An antibody Fv modeled against a DUF1330 domain protein

The starting design was an antibody Fv that sat across a largely helical face of a DUF1330 domain-containing protein from Noviherbaspirillum pedocola. Its heavy chain (HC) and light chain (LC) are each numbered sequentially here, rather than by an antibody scheme.

Target sequence: MPNAYVVGKISVKDERKWVEYRNQVPATIAPWGGEVVFRGKKASDFAKENPYTDIVVIRFPSIEAAKAWEASPAYQSIIPLRQEAAEVMLTAYQA

Starting design: VH: EVQLVESGGGLVQPGGSLRLSCAASGFTFSKYHMHWVRQAPGKGLEWVAYIGTFNGRTSYADSVKGRFTISADTSKNTAYLQMNSLRAEDTAVYYCARMEFVGGGTAYFDYWGQGTLVTVSS VL: DIQMTQSPSSLSASVGDRVTITCRASQSISDYLAWYQQKPGKAPKLLIYSADTLQSGVPSRFSGSRSGTDFTLTISSLQPEDFATYYCQQDLSYPLTFGQGTKVEIK

Computed backbone of the complex, before any changes:
């Protein structure tokens, strides 16, 4: 089965709430086989402006696992915290 | 103090409709997910549906998909369950429940209403 | 969907007995399991979440444990107020599912 990647583009609104949210994400992805494979801060825009300052990439063993994670009670329950903490664009891609 | 009060239950014929309400107080409604759980007379608990009050996200048990619709009105701190095409097997006490989440992934129903009885009978 | 198979369906016990109720998940659910107590005519009450964490205000005679997909609720010394029906519930994924319940009756 092809891997899936969930890409989060992030602009932090409240740094302390962002840390609180971020610290909870690993426990939510683990039951679905998720693994953070990249974190970064924007250094430059080479073409067109990207309004987000940070990126995270999470690998899942399938698109079905990524969708199940996103829909899970555990992840859905921290979305209010995420929304207070940051502007987030969250997109799933299939390899 | 946290309170959940269900209303709208009653007797209805098969194929009929009812709308249940769950009036919530004592907490910030938009921070919680609201659920309906039902229990047929003498039977066990069956989860029915949830709504994320902030984002409108929903999920339903297979037994009610296409017939029931959960919704919420945050200005009234109230969740609703619209039940259509009712069947005898939908006869149950319907509870609303608040889902609490503690960091790291656990979720549980910490407050329940008293329940409202729906009877579907000819 | 994740099925929760609870056993026994009922049991009879005396005050002071050790009571064990088991619940098996049809697939791995990690620690995403809660136990509820329900008395007749009342809403369920949370006893244990995260498989083994006791809810505030619940007596210490209640405990939970996990071995793989098997989960156990234990009442170390049954009290008169513990005669009730007990349910397990998984909270890993929707649809949320309960075990069928275990009725604990006085012998």
């Amino acid at each position: 089965m092809p891997n899936a990647y969930v890409v989060g583009k992030i602009s932090v609104k409240d740094e302390r709430k962002w840390v609180e949210y971020r610290n909870q994400v690993p426990a939510t992805i683990a039951p679905w086989g998720g693994e953070v494979v990249f974190r970064g801060k924007k250094a430059s825009d080479f073409a067109k402006e990207n309004p987000y300052t940070d990126i995270v990439v999470i690998r899942f063993p399938s698109i079905e696992a990524a969708k199940a994670w996103e829909a899970s009670p555990a992840y859905q329950s921290i979305i209010p915290l995420r929304q207070e903490a940051a502007e987030v664009m969250l997109t799933a891609y299939q390899a | 103090e946290v309170q959940l009060v269900e209303s709208g239950g009653g007797l209805v014929q098969p194929g009929g409709s009812l709308r249940l309400s769950c009036a919530a107080s004592g907490f910030t409604f938009s921070k919680y997910h609201m659920h309906w759980v039902r229990q047929a007379p003498g039977k066990g608990l069956e989860w029915v549906a949830y709504i994320g009050t902030f984002n409108g996200r929903t999920s339903y048990a297979d037994s009610v998909k296409g017939r029931f619709t959960i919704s919420a009105d945050t200005s009234k701190n109230t969740a609703y369950l619209q039940m259509n095409s009712l069947r005898a097997e939908d006869t149950a006490v319907y509870y609303c429940a608040r889902m609490e989440f503690v960091g790291g992934g656990t979720a549980y129903f910490d407050y329940w209403g008293q329940g409202t009885l729906v009877t579907v009978s000819s | 969907d994740i099925q929760m198979t609870q056993s026994p369906s009922s049991l009879s016990a005396s005050v002071g007995d050790r009571v064990t109720i088991t619940c098996r998940a049809s697939q791995s659910i990690s620690d995403y399991l809660a136990w509820y107590q329900q008395k007749p005519g009342k809403a369920p009450k949370l006893l244990i979440y995260s498989a083994d964490t006791l809810q505030s205000g619940v007596p210490s005679r209640f405990s939970g444990s996990r071995s793989g997909t098997d989960f156990t609720l234990t009442i170390s010394s049954l009290q008169p107020e513990d005669f009730a029906t007990y349910y397990c519930q998984q909270d890993l994924s929707y649809p949320l599912t309960f075990g069928q319940g275990t009725k604990v009756e006085i012998k």

The HC lay along one target helix. HC His33 packed against Gln76 and hydrogen-bonded to its backbone, HC Phe54 rested on Gln83, and HC Phe101 covered Ala74, Ser77 and Ile78. HC Arg57 formed a salt bridge with Glu70 and leaned on Ala71 and Gln76. The LC took the neighboring loop, with LC Leu92 against Pro31 and Trp32 and LC Ser93 against Trp32. LC Tyr32 touched Pro31 and hydrogen-bonded to the backbone of Ala27, while LC Tyr94 met Pro73 on the helix.

All structures and binding effects here were computed, and none was tested experimentally. Each trial mutated the best design so far, the parent sequence, and was compared with it.

The first trial, LC L92W, was predicted to weaken binding greatly. Leu92, in CDR-L3, had fitted against the rings of target Pro31 and Trp32, but the tryptophan variant could not be placed with confidence. A rigid indole may simply have been too large for that spot.

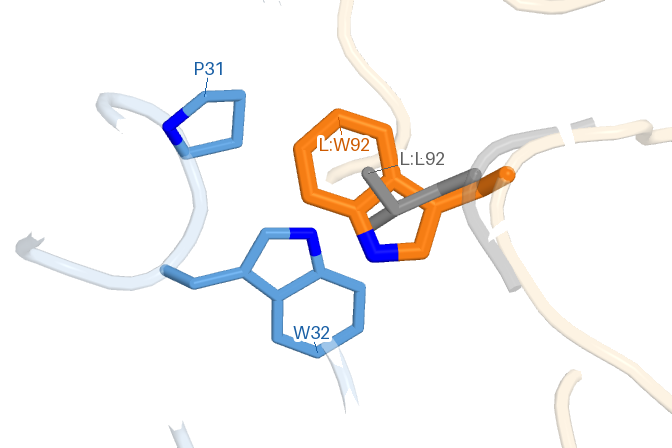
LC L92W beside target Pro31 and Trp32, with the old side chain gray, the new one orange and the target's residues blue. Throughout, dashed lines are the polar contacts of just the one model drawn; some don't hold up in repeat predictions, and the text doesn't count them.

With LC L92A, the design was far less likely to bind, by the model. Again no reliable complex emerged. A methyl group could hardly cover Pro31 and Trp32 as leucine had, and the two substitutions together suggested a site particular about size.

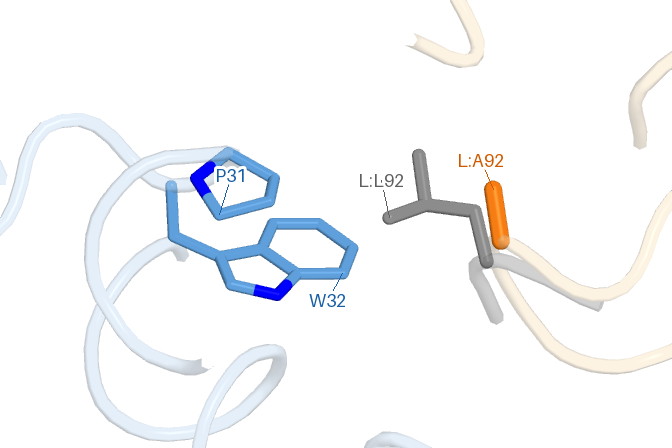
LC L92A with target Pro31 and Trp32.

HC F54Y left predicted binding about the same. The phenylalanine in CDR-H2 had packed against target Gln83, whereas the tyrosine lay on Ile79 and Pro80 and hydrogen-bonded to the backbone of Gln76. One set of contacts apparently paid for the other, and the parent sequence was kept.

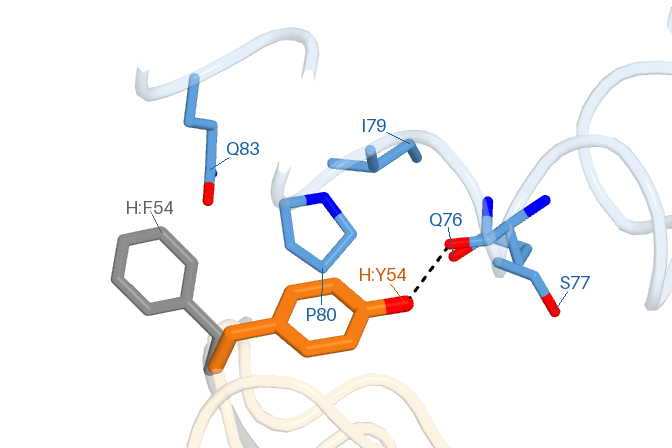
HC F54Y among target Gln76, Ser77, Ile79, Pro80 and Gln83.

HC Y50D made binding much less likely in the model. Tyr50 had only grazed target Gln76, so that contact hardly explained why the variant had no dependable pose. The ring may have supported neighboring binder loops, a job poorly suited to a short, charged aspartate.

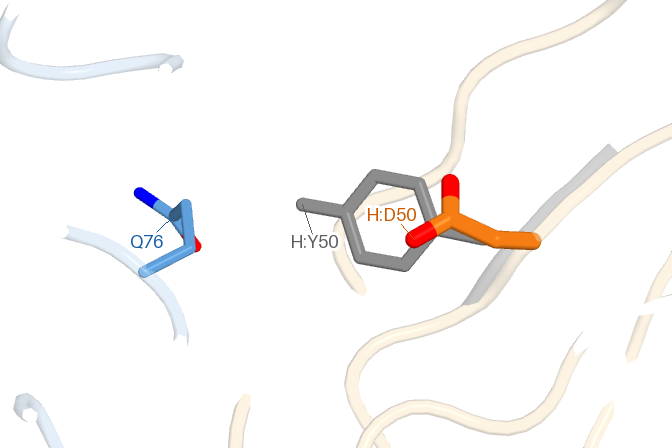
HC Y50D near target Gln76.

The next trial, HC A107G, was also predicted to weaken binding severely. Ala107 in CDR-H3 had just brushed target Pro73, and the glycine variant's position was uncertain. So slight a contact offered little explanation, though glycine might have loosened the loop in this background.

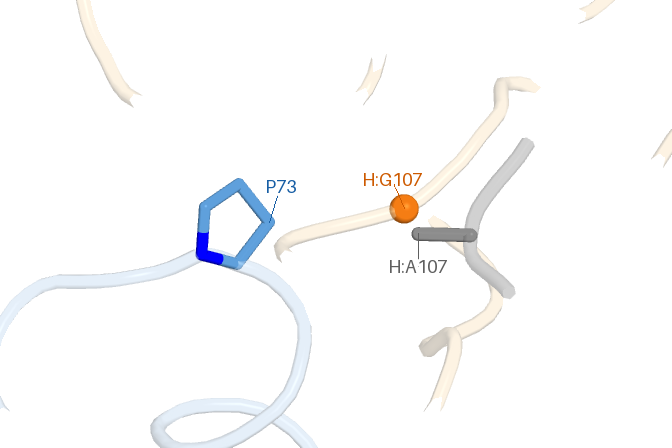
HC A107G near target Pro73, with the variant superimposed on the parent's pose.

Pairing HC R57L with LC Y32T brought a large drop in predicted binding. Leucine could not reproduce the salt bridge to target Glu70, and threonine lacked the ring and reach with which tyrosine had met Pro31 and Ala27. No convincing complex was found, and either mutation could have been responsible.

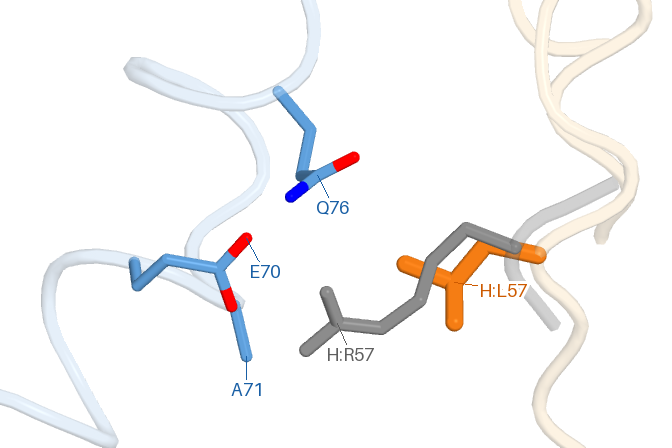
HC R57L with target Glu70, Ala71 and Gln76.

A variant carrying HC H33E, HC F101I and LC L92I was much less likely to bind, by the model. It put a negative charge where histidine had met target Gln76, and beta-branched side chains where phenylalanine had covered the helix and leucine the Pro31 loop. With all these changed and no trustworthy pose, the loss could not be assigned.

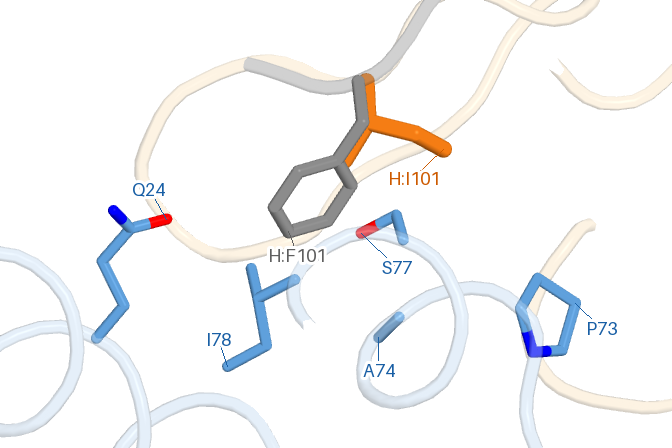
HC F101I with target Gln24, Pro73, Ala74, Ser77 and Ile78.

Together, HC R57K, LC D52S and LC Y94F were predicted to weaken binding. Lysine kept the positive charge that had faced target Glu70, phenylalanine kept the ring that had met Pro73, and LC Asp52 had made no steady target contact. Despite this mild chemistry, the model did not settle on a placement, and the cause remained unclear.

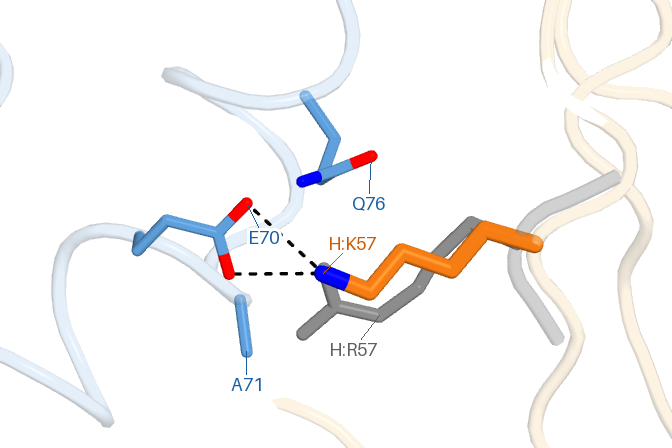
HC R57K beside target Glu70, Ala71 and Gln76.

Predicted binding fell steeply when HC R57N was combined with HC F101I. Asparagine was short and neutral where arginine had reached target Glu70, and isoleucine offered no flat face to Ala74, Ser77 and Ile78. Either could have left the complex as poorly defined as it was.

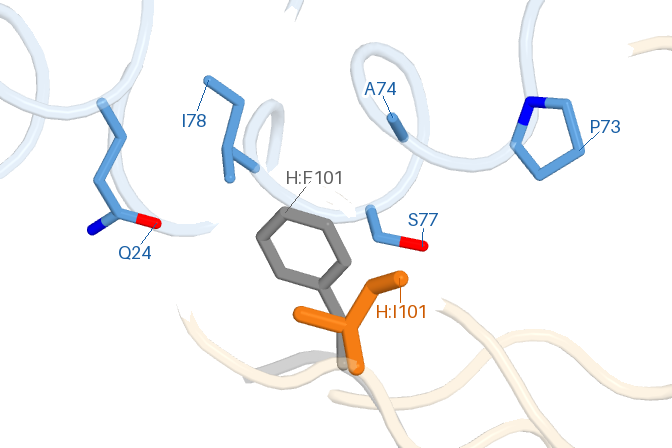
HC F101I alongside target Gln24, Pro73, Ala74, Ser77 and Ile78.

HC F54R, LC Y94Q and LC L96E together made the design far less likely to bind in the model. The rings that had met target Gln83 and Pro73 became flexible polar chains, and a leucine at the edge of Pro73 became an acid. There was no reliable structure to inspect, but losing so much nonpolar surface was a plausible cause.

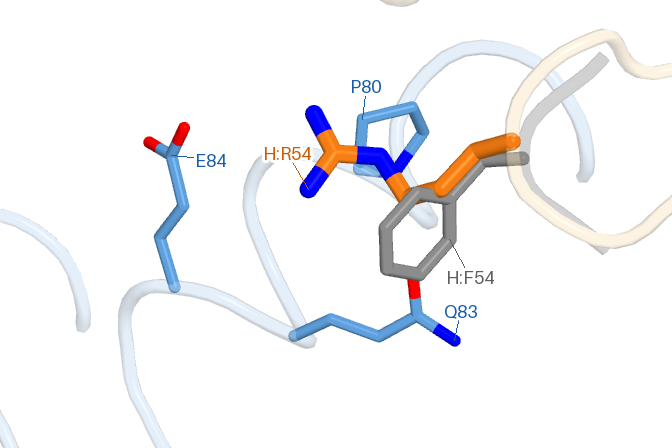
HC F54R near target Pro80, Gln83 and Glu84, with the variant overlaid on the parent's pose.

The combination of HC R57K, LC Y32I and LC Y94F weakened predicted binding. Lysine preserved the salt bridge to target Glu70 and the packing on Gln76, but no longer touched Ala71. Isoleucine still met Pro31 without the hydrogen bond to Ala27, and phenylalanine stayed on Pro73. Keeping the charge pair was therefore not enough to hold this combination level with the parent sequence.

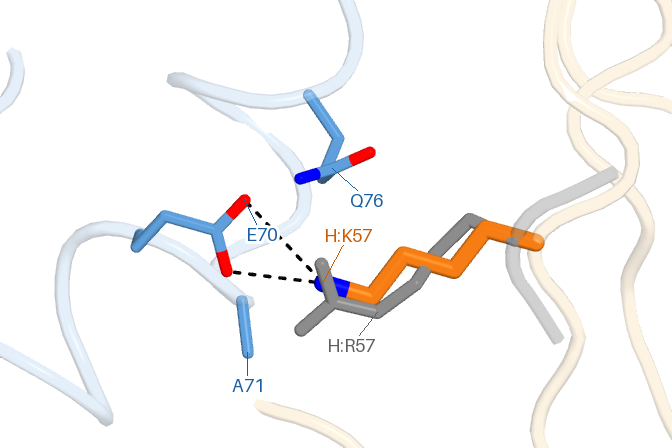
HC R57K and target Glu70, Ala71 and Gln76.

Introducing HC R57F with HC G105Y was predicted to weaken binding sharply, and the pose became uncertain. Phenylalanine had no charge to offer target Glu70. Tyrosine added bulk in CDR-H3 where glycine had skimmed Ala74, so crowding or a changed loop shape might also have contributed.

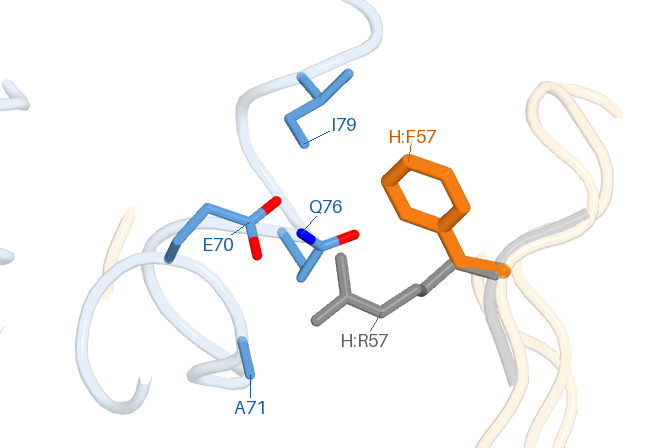
HC R57F with target Glu70, Ala71, Gln76 and Ile79, the variant superimposed on the parent's pose.

HC R57M alone left the design far less likely to bind, by the model. Methionine kept much of arginine's length and flexibility but could not pair with target Glu70, and the variant found no secure placement. This isolated the position and suggested that the charged tip mattered, consistent with the milder losses in the lysine combinations.

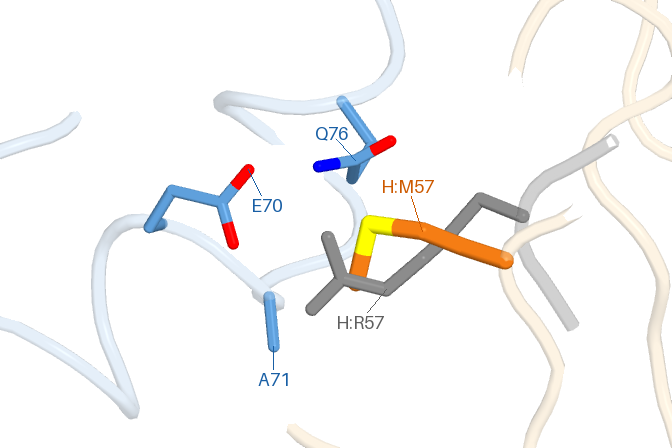
HC R57M facing target Glu70, Ala71 and Gln76.

LC S30Y was predicted to strengthen binding. The serine in CDR-L1 had made no lasting contact, whereas tyrosine reached target Pro31. Aromatic faces pack well against proline rings, which probably explained the gain. It came even though HC Phe101 lost contact with Ala74 and LC Tyr32 lost its hydrogen bond to Ala27. This variant became the parent sequence.

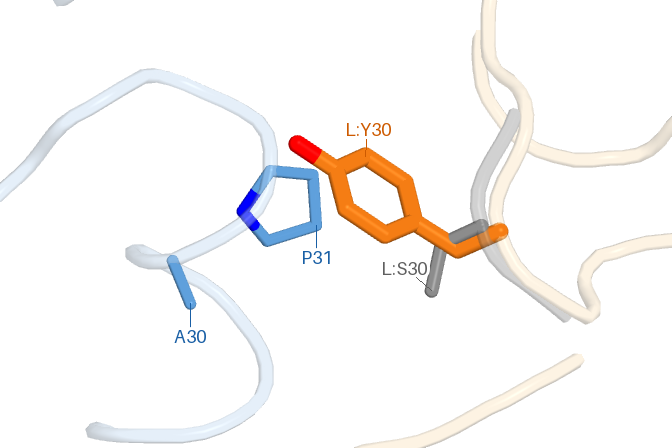
LC S30Y beside target Ala30 and Pro31.

Adding HC H33Q, LC Y32F and LC S93A made the design more likely to bind, by the model. Glutamine exchanged histidine's packing on target Gln76 for a hydrogen bond to Ser77, and HC Phe54 gained a backbone hydrogen bond to Gln83. Phenylalanine stayed on Pro31 and alanine on Trp32. Both LC mutations removed hydroxyls beside a nonpolar patch, which may have made it easier to bury, especially as Tyr32 had already lost its bond to Ala27. No single mutation could be credited, and all three were carried forward.

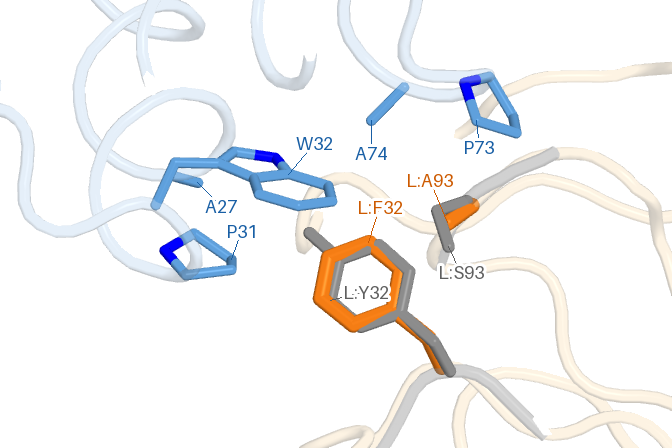
LC Y32F and LC S93A with target Ala27, Pro31, Trp32, Pro73 and Ala74.

On that parent sequence, HC A107G together with LC D91S strengthened predicted binding. Glycine gave up alanine's faint contacts with target Pro73 and Ser77, while serine, like the aspartate before it, only skirted Pro73. HC Phe101 shifted onto Pro73 and off Ile78, and HC Gln33 lost its bond to Ser77. Removing a charge near the proline might have eased the packing, though the contacts did not settle this. Both mutations were kept. Since A107G alone had lowered predicted binding so much earlier, its effect seemed to depend on the surrounding sequence.

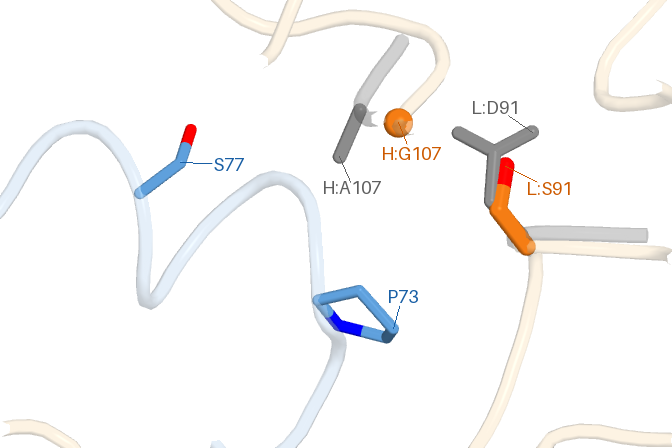
HC A107G and LC D91S near target Pro73 and Ser77.

LC S91F was predicted to weaken binding drastically. Serine had scarcely reached target Pro73, and the phenylalanine variant gave no credible complex. The ring may have crowded the binder's own loops, since the lost target contact was too slight to account for the result. The parent sequence was retained.

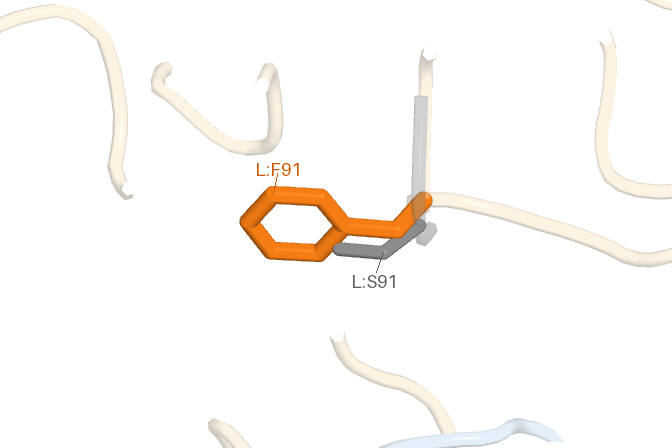
LC S91F, with the variant overlaid on the parent's pose and no target residue near enough to draw.

The best design thus carried HC H33Q and A107G with LC S30Y, Y32F, D91S and S93A. By the model, it was far more likely to bind than the starting design, and its interface was confidently predicted.

Final design: VH: EVQLVESGGGLVQPGGSLRLSCAASGFTFSKYQMHWVRQAPGKGLEWVAYIGTFNGRTSYADSVKGRFTISADTSKNTAYLQMNSLRAEDTAVYYCARMEFVGGGTGYFDYWGQGTLVTVSS VL: DIQMTQSPSSLSASVGDRVTITCRASQSIYDFLAWYQQKPGKAPKLLIYSADTLQSGVPSRFSGSRSGTDFTLTISSLQPEDFATYYCQQSLAYPLTFGQGTKVEIK

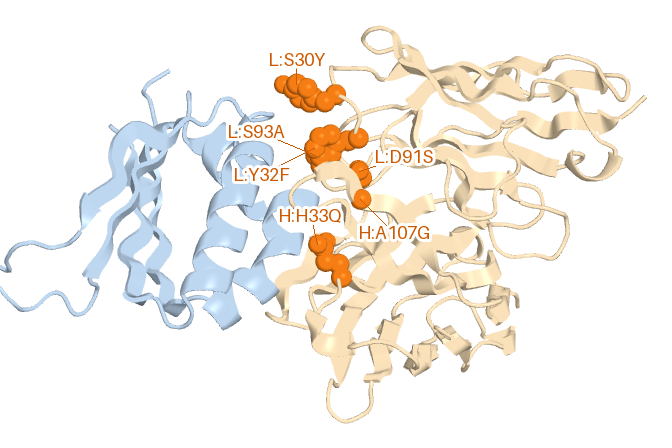
The whole final complex, with the target pale blue, the binder pale orange and side chains that differ from the start as orange spheres.

Against this target, the predictions favored nonpolar cover for Pro31 and Trp32, supplied by aromatic rings at LC 30 and 32, leucine at LC 92 and alanine at LC 93. Along the helix, they favored arginine at HC 57 to pair with Glu70, and either phenylalanine or tyrosine at HC 54 over Ile79 and Pro80. HC Phe101 and LC Tyr94 supplied rings around Pro73, although neither was mutated alone. Polar contacts completed the final model, with HC Lys31 paired with Glu84, HC Asn55 bonded to Gln76, HC Gln33 to the Pro73 backbone, and the HC Gly104 backbone to Gln24.

The predictions argued against a neutral residue at HC 57, a much larger or smaller one at LC 92, aspartate in place of HC Tyr50, and a bulky ring at LC 91. They favored glycine at HC 107 only in the later background, alongside LC Ser91.